The target was the transcription regulator PadR N-terminal domain-containing protein from bacteria.

Target sequence: MNGITEMLKGVLEGMILEIINQHETYGYEITNNLQKYGFEDIVEGTVYTVLLRLEKKNLVVVTKKKSSVGPMRKFYSLNEAGKQELELFWQRWAFISGQIDKLKESKNDER

Starting minibinder sequence: HLSREARALFRRMVREYPRAFGSVDELLDALRRGQSEFAFWAVADYADQLAEERGEDEAEDEAIRLFEAIEGYSAILKALAAQ

Predicted starting complex, target first:
């Protein structure tokens, strides 16, 4: 079991928001990007589950585009609420990662 | 190699959302051809229909089970291809 995937609970949504913010994209492309950056245990089903929840929260705009194979493909971009949520995610991440680094270094706390 | 639960989920989707696949065999054939992205997209669109008809919580539950069923079948296909 890849312990990194378990640690991603709670942050995967923010990671996917960031990918969508960089350019309009779709679930397969998001999955490939995550795997390319080393998150190889993240599969399409997990990504689509997050995308469904982002739609439910009204954080994304869905555009359906024609595909040469089968039904129209859903493309995602962020609406204003989604951009605000992404900014909050990065603020939370900066706080969490910074405090965890401080905990790791606290053995010789002089304060 | 397709479980009874997965087949029931696929049969229900095909019945209630025939726009994507005309039969379970057509869905499975698409997965065998490596078109899993297409299947996931279709489930997401079916979930939009379910949310309108039965509410967002039921739609989410059904969609997640379908995503898991597709991943399960795709994993079997990948294992067979590696032999």
């Amino acid at each position: 079991m890849n312990g990194i995937t378990e640690m991603l609970k709670g942050v995967l949504e923010g990671m996917i928001l960031e990918i969508i913010n960089q350019h309009e994209t779709y679930g397969y492309e998001i999955t490939n990007n995550l795997q390319k950056y080393g998150f190889e245990d993240i599969v399409e089903g997990t990504v689509y589950t997050v995308l469904l929840r982002l739609e439910k929260k009204n954080l994304v705009v869905v555009t359906k585009k024609k595909s040469s194979v089968g039904p129209m493909r859903k493309f995602y971009s962020l609406n204003e609420a989604g951009k605000q949520e992404l900014e909050l995610f990065w603020q939370r991440w900066a706080f969490i990662s910074g405090q965890i680094d401080k905990l790791k270094e606290s053995k010789n706390d002089e304060r | 190699h397709l479980s009874r639960e997965a087949r029931a989920l696929f049969r229900r989707m095909v019945r209630e959302y025939p726009r994507a696949f005309g039969s379970v065999d057509e869905l499975l054939d698409a997965l065998r051809r490596g078109q899993s992205e297409f299947a996931f997209w279709a489930v997401a669109d079916y979930a939009d229909q379910l949310a309108e008809e039965r509410g967002e919580d039921e739609a989410e539950d059904e969609a997640i089970r379908l995503f898991e069923a597709i991943e399960g079948y795709s994993a079997i296909l990948k294992a067979l291809a590696a032999q």

All structures and binding outcomes here were predictions, with no measurements behind them.

## Trial 1: F40V

Grafting F40V onto the starting design, the initial template, greatly loosened its predicted grip on the target. In helix 3 of the binder, F40 had rested against target E44, G45 and Y48, whereas the variant could not be placed reliably. Valine probably lacked the reach and surface to replace the ring.

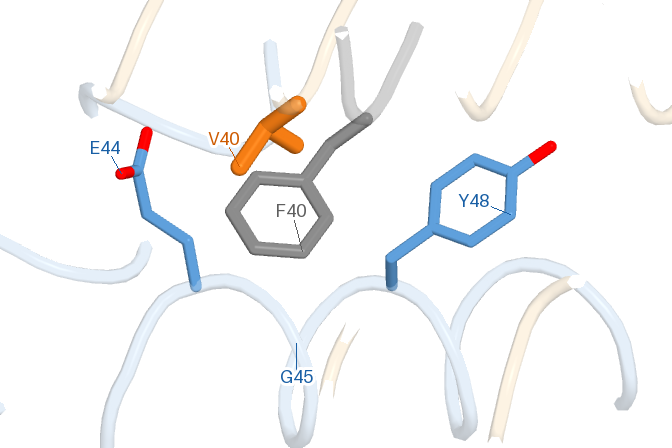
Binder edit F40V near target E44, G45 and Y48, with the old side chain gray, the new one orange and target residues blue. Throughout, dashed lines are the polar contacts of just the one model drawn; a bond that most other predictions lack is treated as absent in the text.

## Trial 2: D57T and F67L

Against the target, the D57T/F67L variant performed far worse than the template in the predictions. In binder helix 4, D57 had formed a salt bridge with target K56, and F67 had lain against target Y48 and T49. No dependable pose remained, and the cost of losing the charge could not be separated from that of losing the ring.

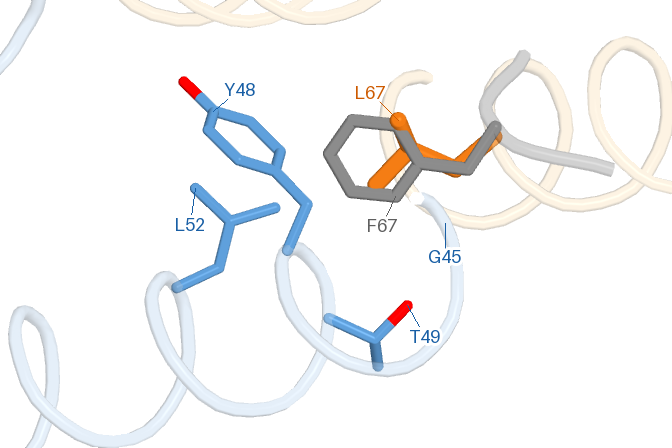
Binder edit F67L beside target G45, Y48, T49 and L52.

## Trial 3: E37K and I64L

The E37K/I64L variant was expected to bind more weakly than the template. Binder E37 in helix 3 had touched target Y26 and Y28 and paired with R73, while binder I64 in helix 4 had met target T49. Lysine may have repelled that arginine, but the variant's placement was uncertain and neither edit was tried alone.

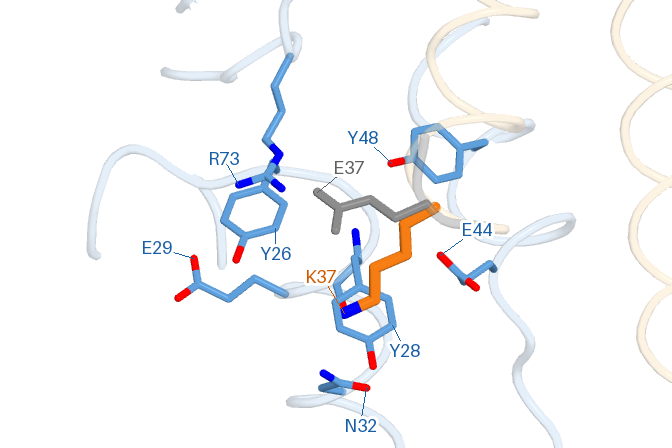
Binder edit E37K, laid onto the template's pose, near target Y26, Y28 and R73.

## Trial 4: F38A and F40L

With F38A and F40L, predicted binding deteriorated sharply relative to the template. These helix 3 edits removed the ring of F38 from target P71 and that of F40 from target E44, G45 and Y48. No convincing complex emerged, plausibly because the smaller side chains covered less surface, though each edit's share was unknown.

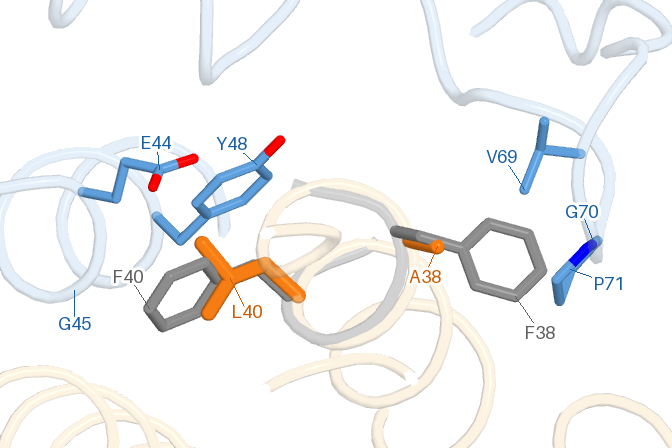
Binder edits F38A and F40L, laid onto the template's pose, near target E44, G45, Y48 and P71.

## Trial 5: F67R

Introducing F67R into the template greatly weakened its modelled hold on the target. The phenyl ring had contacted target Y48 and T49, and with arginine the binder had no well-defined position. A flexible, charged side chain, costly to bury, seemed a poor substitute for a nonpolar ring.

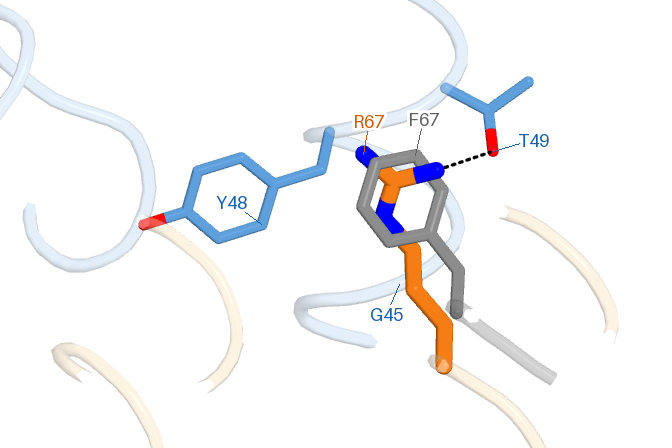
Binder edit F67R beside target G45, Y48 and T49.

## Trial 6: F67Q

The F67Q variant performed far worse than the template in computed binding. Glutamine replaced the same ring beside target Y48 and T49, and again the pose was unreliable. Since a neutral replacement also fared badly, loss of aromatic packing was a likelier common cause than charge.

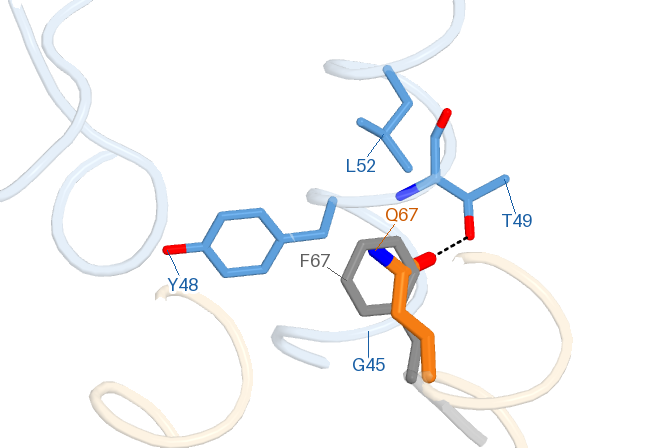
Binder edit F67Q beside target G45, Y48, T49 and L52.

## Trial 7: F40N and E60R

The F40N/E60R variant was predicted to bind much more weakly than the template. F40N put a small amide where the ring had met target E44, G45 and Y48. In helix 4, E60R reversed a charge that had paired with target R53 and K56. Either edit could have done the damage, and no trustworthy pose distinguished them.

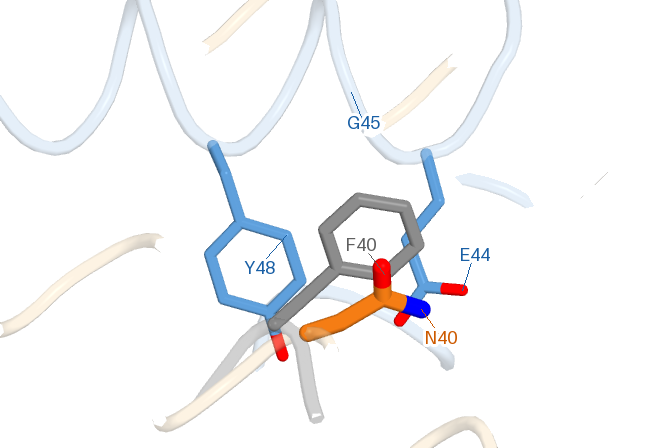
Binder edit F40N beside target E44, G45 and Y48.

## Trial 8: E71D

With E71D, predicted binding improved greatly relative to the template. In binder helix 4, E71 had touched target V43 and G45 and hydrogen-bonded to the backbone of E44 and G45. Aspartate kept the V43 contact and the G45 hydrogen bond, while binder F67 gained contact with target G45. Shortening the side chain by a methylene may have let the helix settle more snugly. E71D was carried forward into the template.

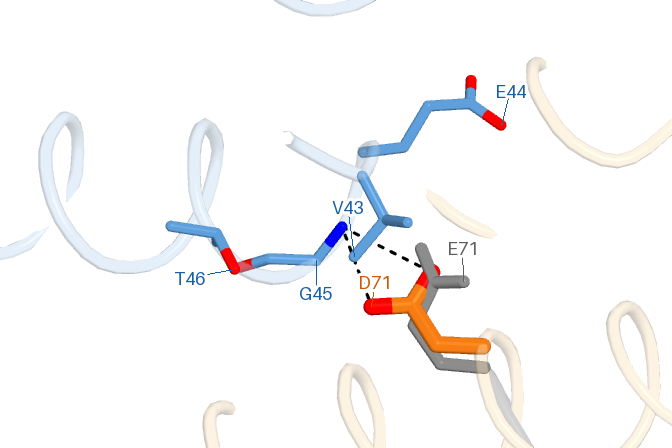
Binder edit E71D beside target V43, E44, G45 and T46.

## Trial 9: A44Q

Grafting A44Q onto the template tightened its predicted grip. Binder A44 in helix 3 had only grazed target K74. Glutamine lay against target Y48 and K74 and hydrogen-bonded to Y76, suggesting that its length spanned a gap and brought its amide to a polar partner. A44Q joined E71D in the template.

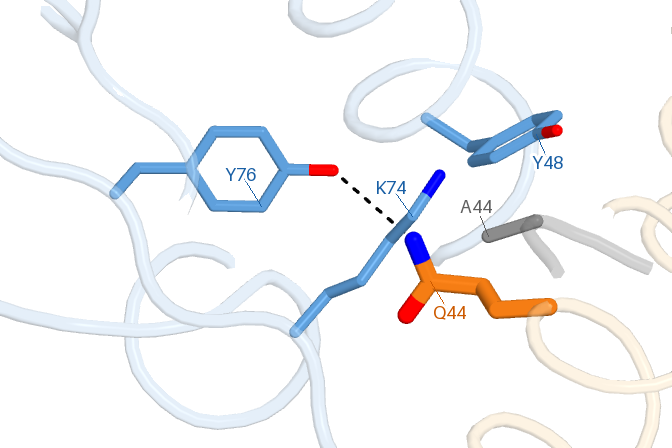
Binder edit A44Q beside target Y48, K74 and Y76.

## Trial 10: E37D and D71R

Against the target, the E37D/D71R variant performed better than the template in the predictions. Binder position 37 stayed against target Y28, and position 71 kept its contact with target V43 but lost the hydrogen bond to G45.

Elsewhere, binder R19 gained packing and a backbone hydrogen bond at target G70, and binder S36 reached target Y28. Binder Q44 left target Y48, and binder D48 and E60 lost their salt bridges to target K64 and K56, respectively. The benefit may have come from this wider rearrangement and could not be assigned to either edit. Both were carried forward, giving a template with D37, Q44 and R71.

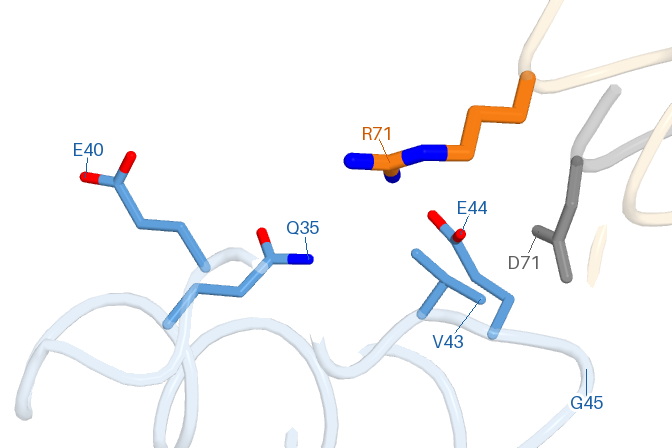
Binder edit D71R near target E40, V43, E44 and G45.

## Trial 11: W41E

The W41E variant was expected to show weaker binding than the template. In binder helix 3, W41 had spread across target Y26, P71, R73 and F75 and hydrogen-bonded to the K74 backbone. Glutamate retained only P71 and R73, forming a salt bridge with the latter. Binder D37 and D45 also gained salt bridges, to target R73 and K64, but the new charge pairs apparently could not replace the broad indole ring and its hydrogen bond.

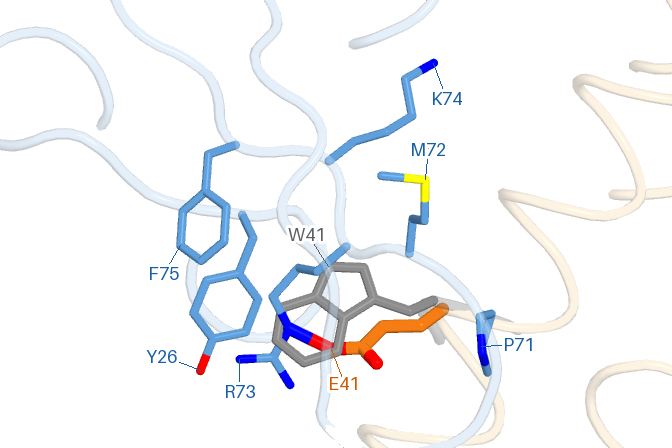
Binder edit W41E among target Y26, P71, R73, K74 and F75.

## Trial 12: D37F and F40Q

With D37F and F40Q, modelled binding declined relative to the template. Binder F37 touched target Y28, as aspartate had. Binder F40 had covered target G27, Y28 and E44, whereas glutamine lost G27 and added a hydrogen bond to E44. The result fitted a preference for a ring at binder position 40, although D37F could also have contributed.

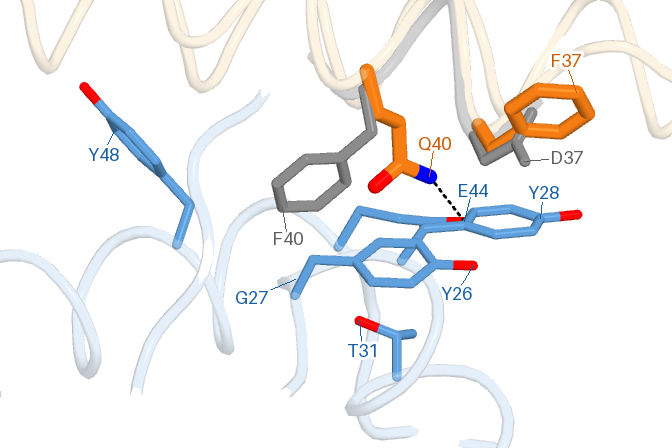
Binder edits D37F and F40Q near target Y26, G27, Y28 and E44.

## Trial 13: R19G

Placing R19G in the template left its predicted grip about the same. From a binder loop, R19 had touched target G70 and hydrogen-bonded to its backbone, while glycine scarcely reached it. That contact therefore seemed to contribute little and was unlikely to explain the gain in trial 10. The template kept R19.

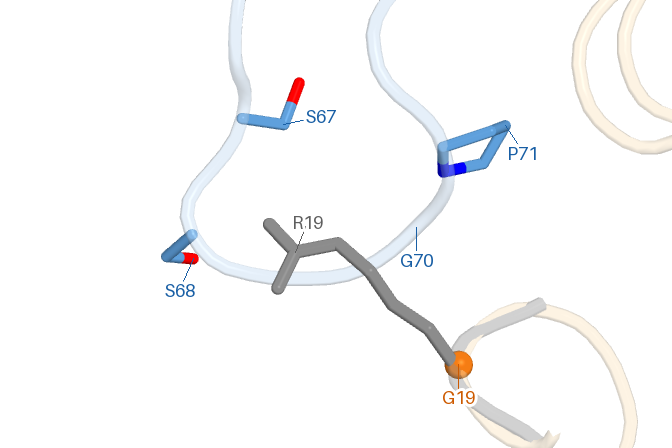
Binder edit R19G near target S67, S68, G70 and P71.

## Trial 14: R71S

The R71S variant fared far worse than the template in predicted binding. Serine kept the contact with target V43 and restored the hydrogen bond to the G45 backbone, but the binder shifted. Its S36 traded contact with target Y28 for a hydrogen bond to target E44, and its R19 left target G70. Arginine may have helped maintain the template's orientation, though the contacts did not explain so large a loss.

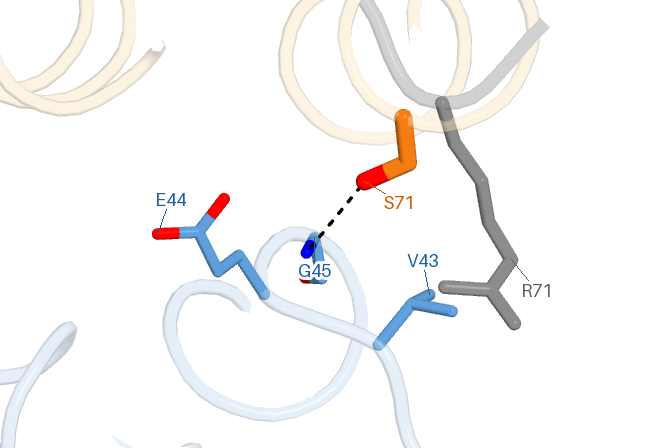
Binder edit R71S near target V43, E44 and G45, with the old binder laid onto the new pose.

## Trial 15: Q44D

The Q44D variant was expected to bind far more weakly than the template. Aspartate stayed against target K74 and formed a salt bridge with it, but lacked glutamine's hydrogen bond to target Y76. Binder W41 also lost its hydrogen bond to the target K74 backbone, and binder Y17 left target P71. As the comparison with alanine had suggested, reach and hydrogen bonding appeared to matter here, and a complementary charge was no substitute.

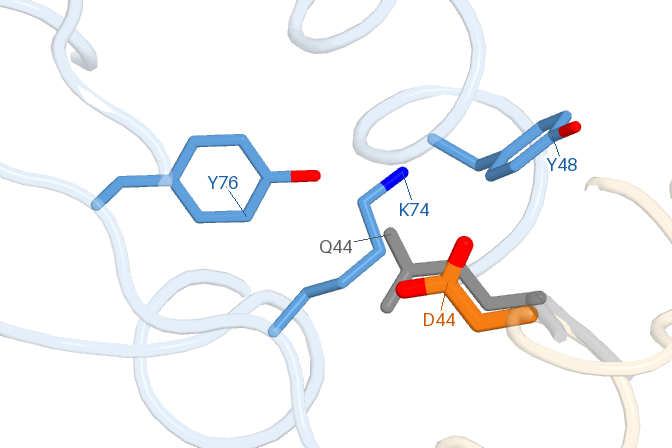
Binder edit Q44D beside target Y48, K74 and Y76.

## Trial 16: R71L

With R71L, computed binding deteriorated steeply relative to the template. Arginine had leaned on target V43, yet leucine, ordinarily a good partner for valine, gave no reliable pose. Nonpolar contact alone was probably insufficient at this position.

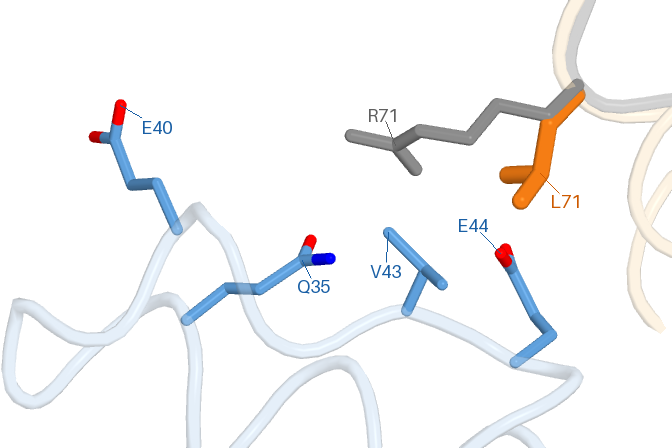
Binder edit R71L, laid onto the template's pose, near target Q35, E40, V43 and E44.

## The best design and what the predictions favored

The best design came from trial 10. It differed from the start by E37D, A44Q and E71R, the last by way of aspartate, and its predicted binding was far stronger.

Final sequence: HLSREARALFRRMVREYPRAFGSVDELLDALRRGQSDFAFWAVQDYADQLAEERGEDEAEDEAIRLFEAIRGYSAILKALAAQ

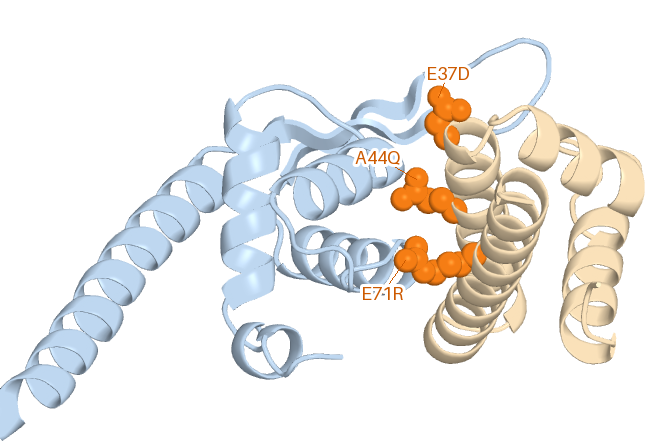
The whole final complex, with the target pale blue, the binder pale orange and side chains that differ from the start as orange spheres.

The predictions favored an interface carried by aromatic side chains on binder helices 3 and 4. In the final complex, F40 lay on target G27, Y28 and E44, W41 on target Y26, P71, R73 and F75, and F67 on target E44, G45 and Y48. Single edits supported keeping each of these. Binder F38 covered target G70 and P71, but its importance was never isolated.

Around those rings, the predictions favored glutamine at binder position 44, long enough to hydrogen-bond to target Y76. At binder position 71, beside target V43, aspartate was much better than glutamate alongside binder E37, while arginine was much better than serine or leucine alongside D37. No simple rule of size or charge covered that position. Acidic residues stayed at binder positions 37, 57 and 60, although these were only ever edited in pairs with other changes.

The changes to avoid were smaller or polar replacements for the central rings, a short side chain at binder position 44, and serine or leucine at 71. Predicted binding favored preserving aromatic packing and the hydrogen bonds to target Y76 and the K74 backbone over trading them for extra salt bridges.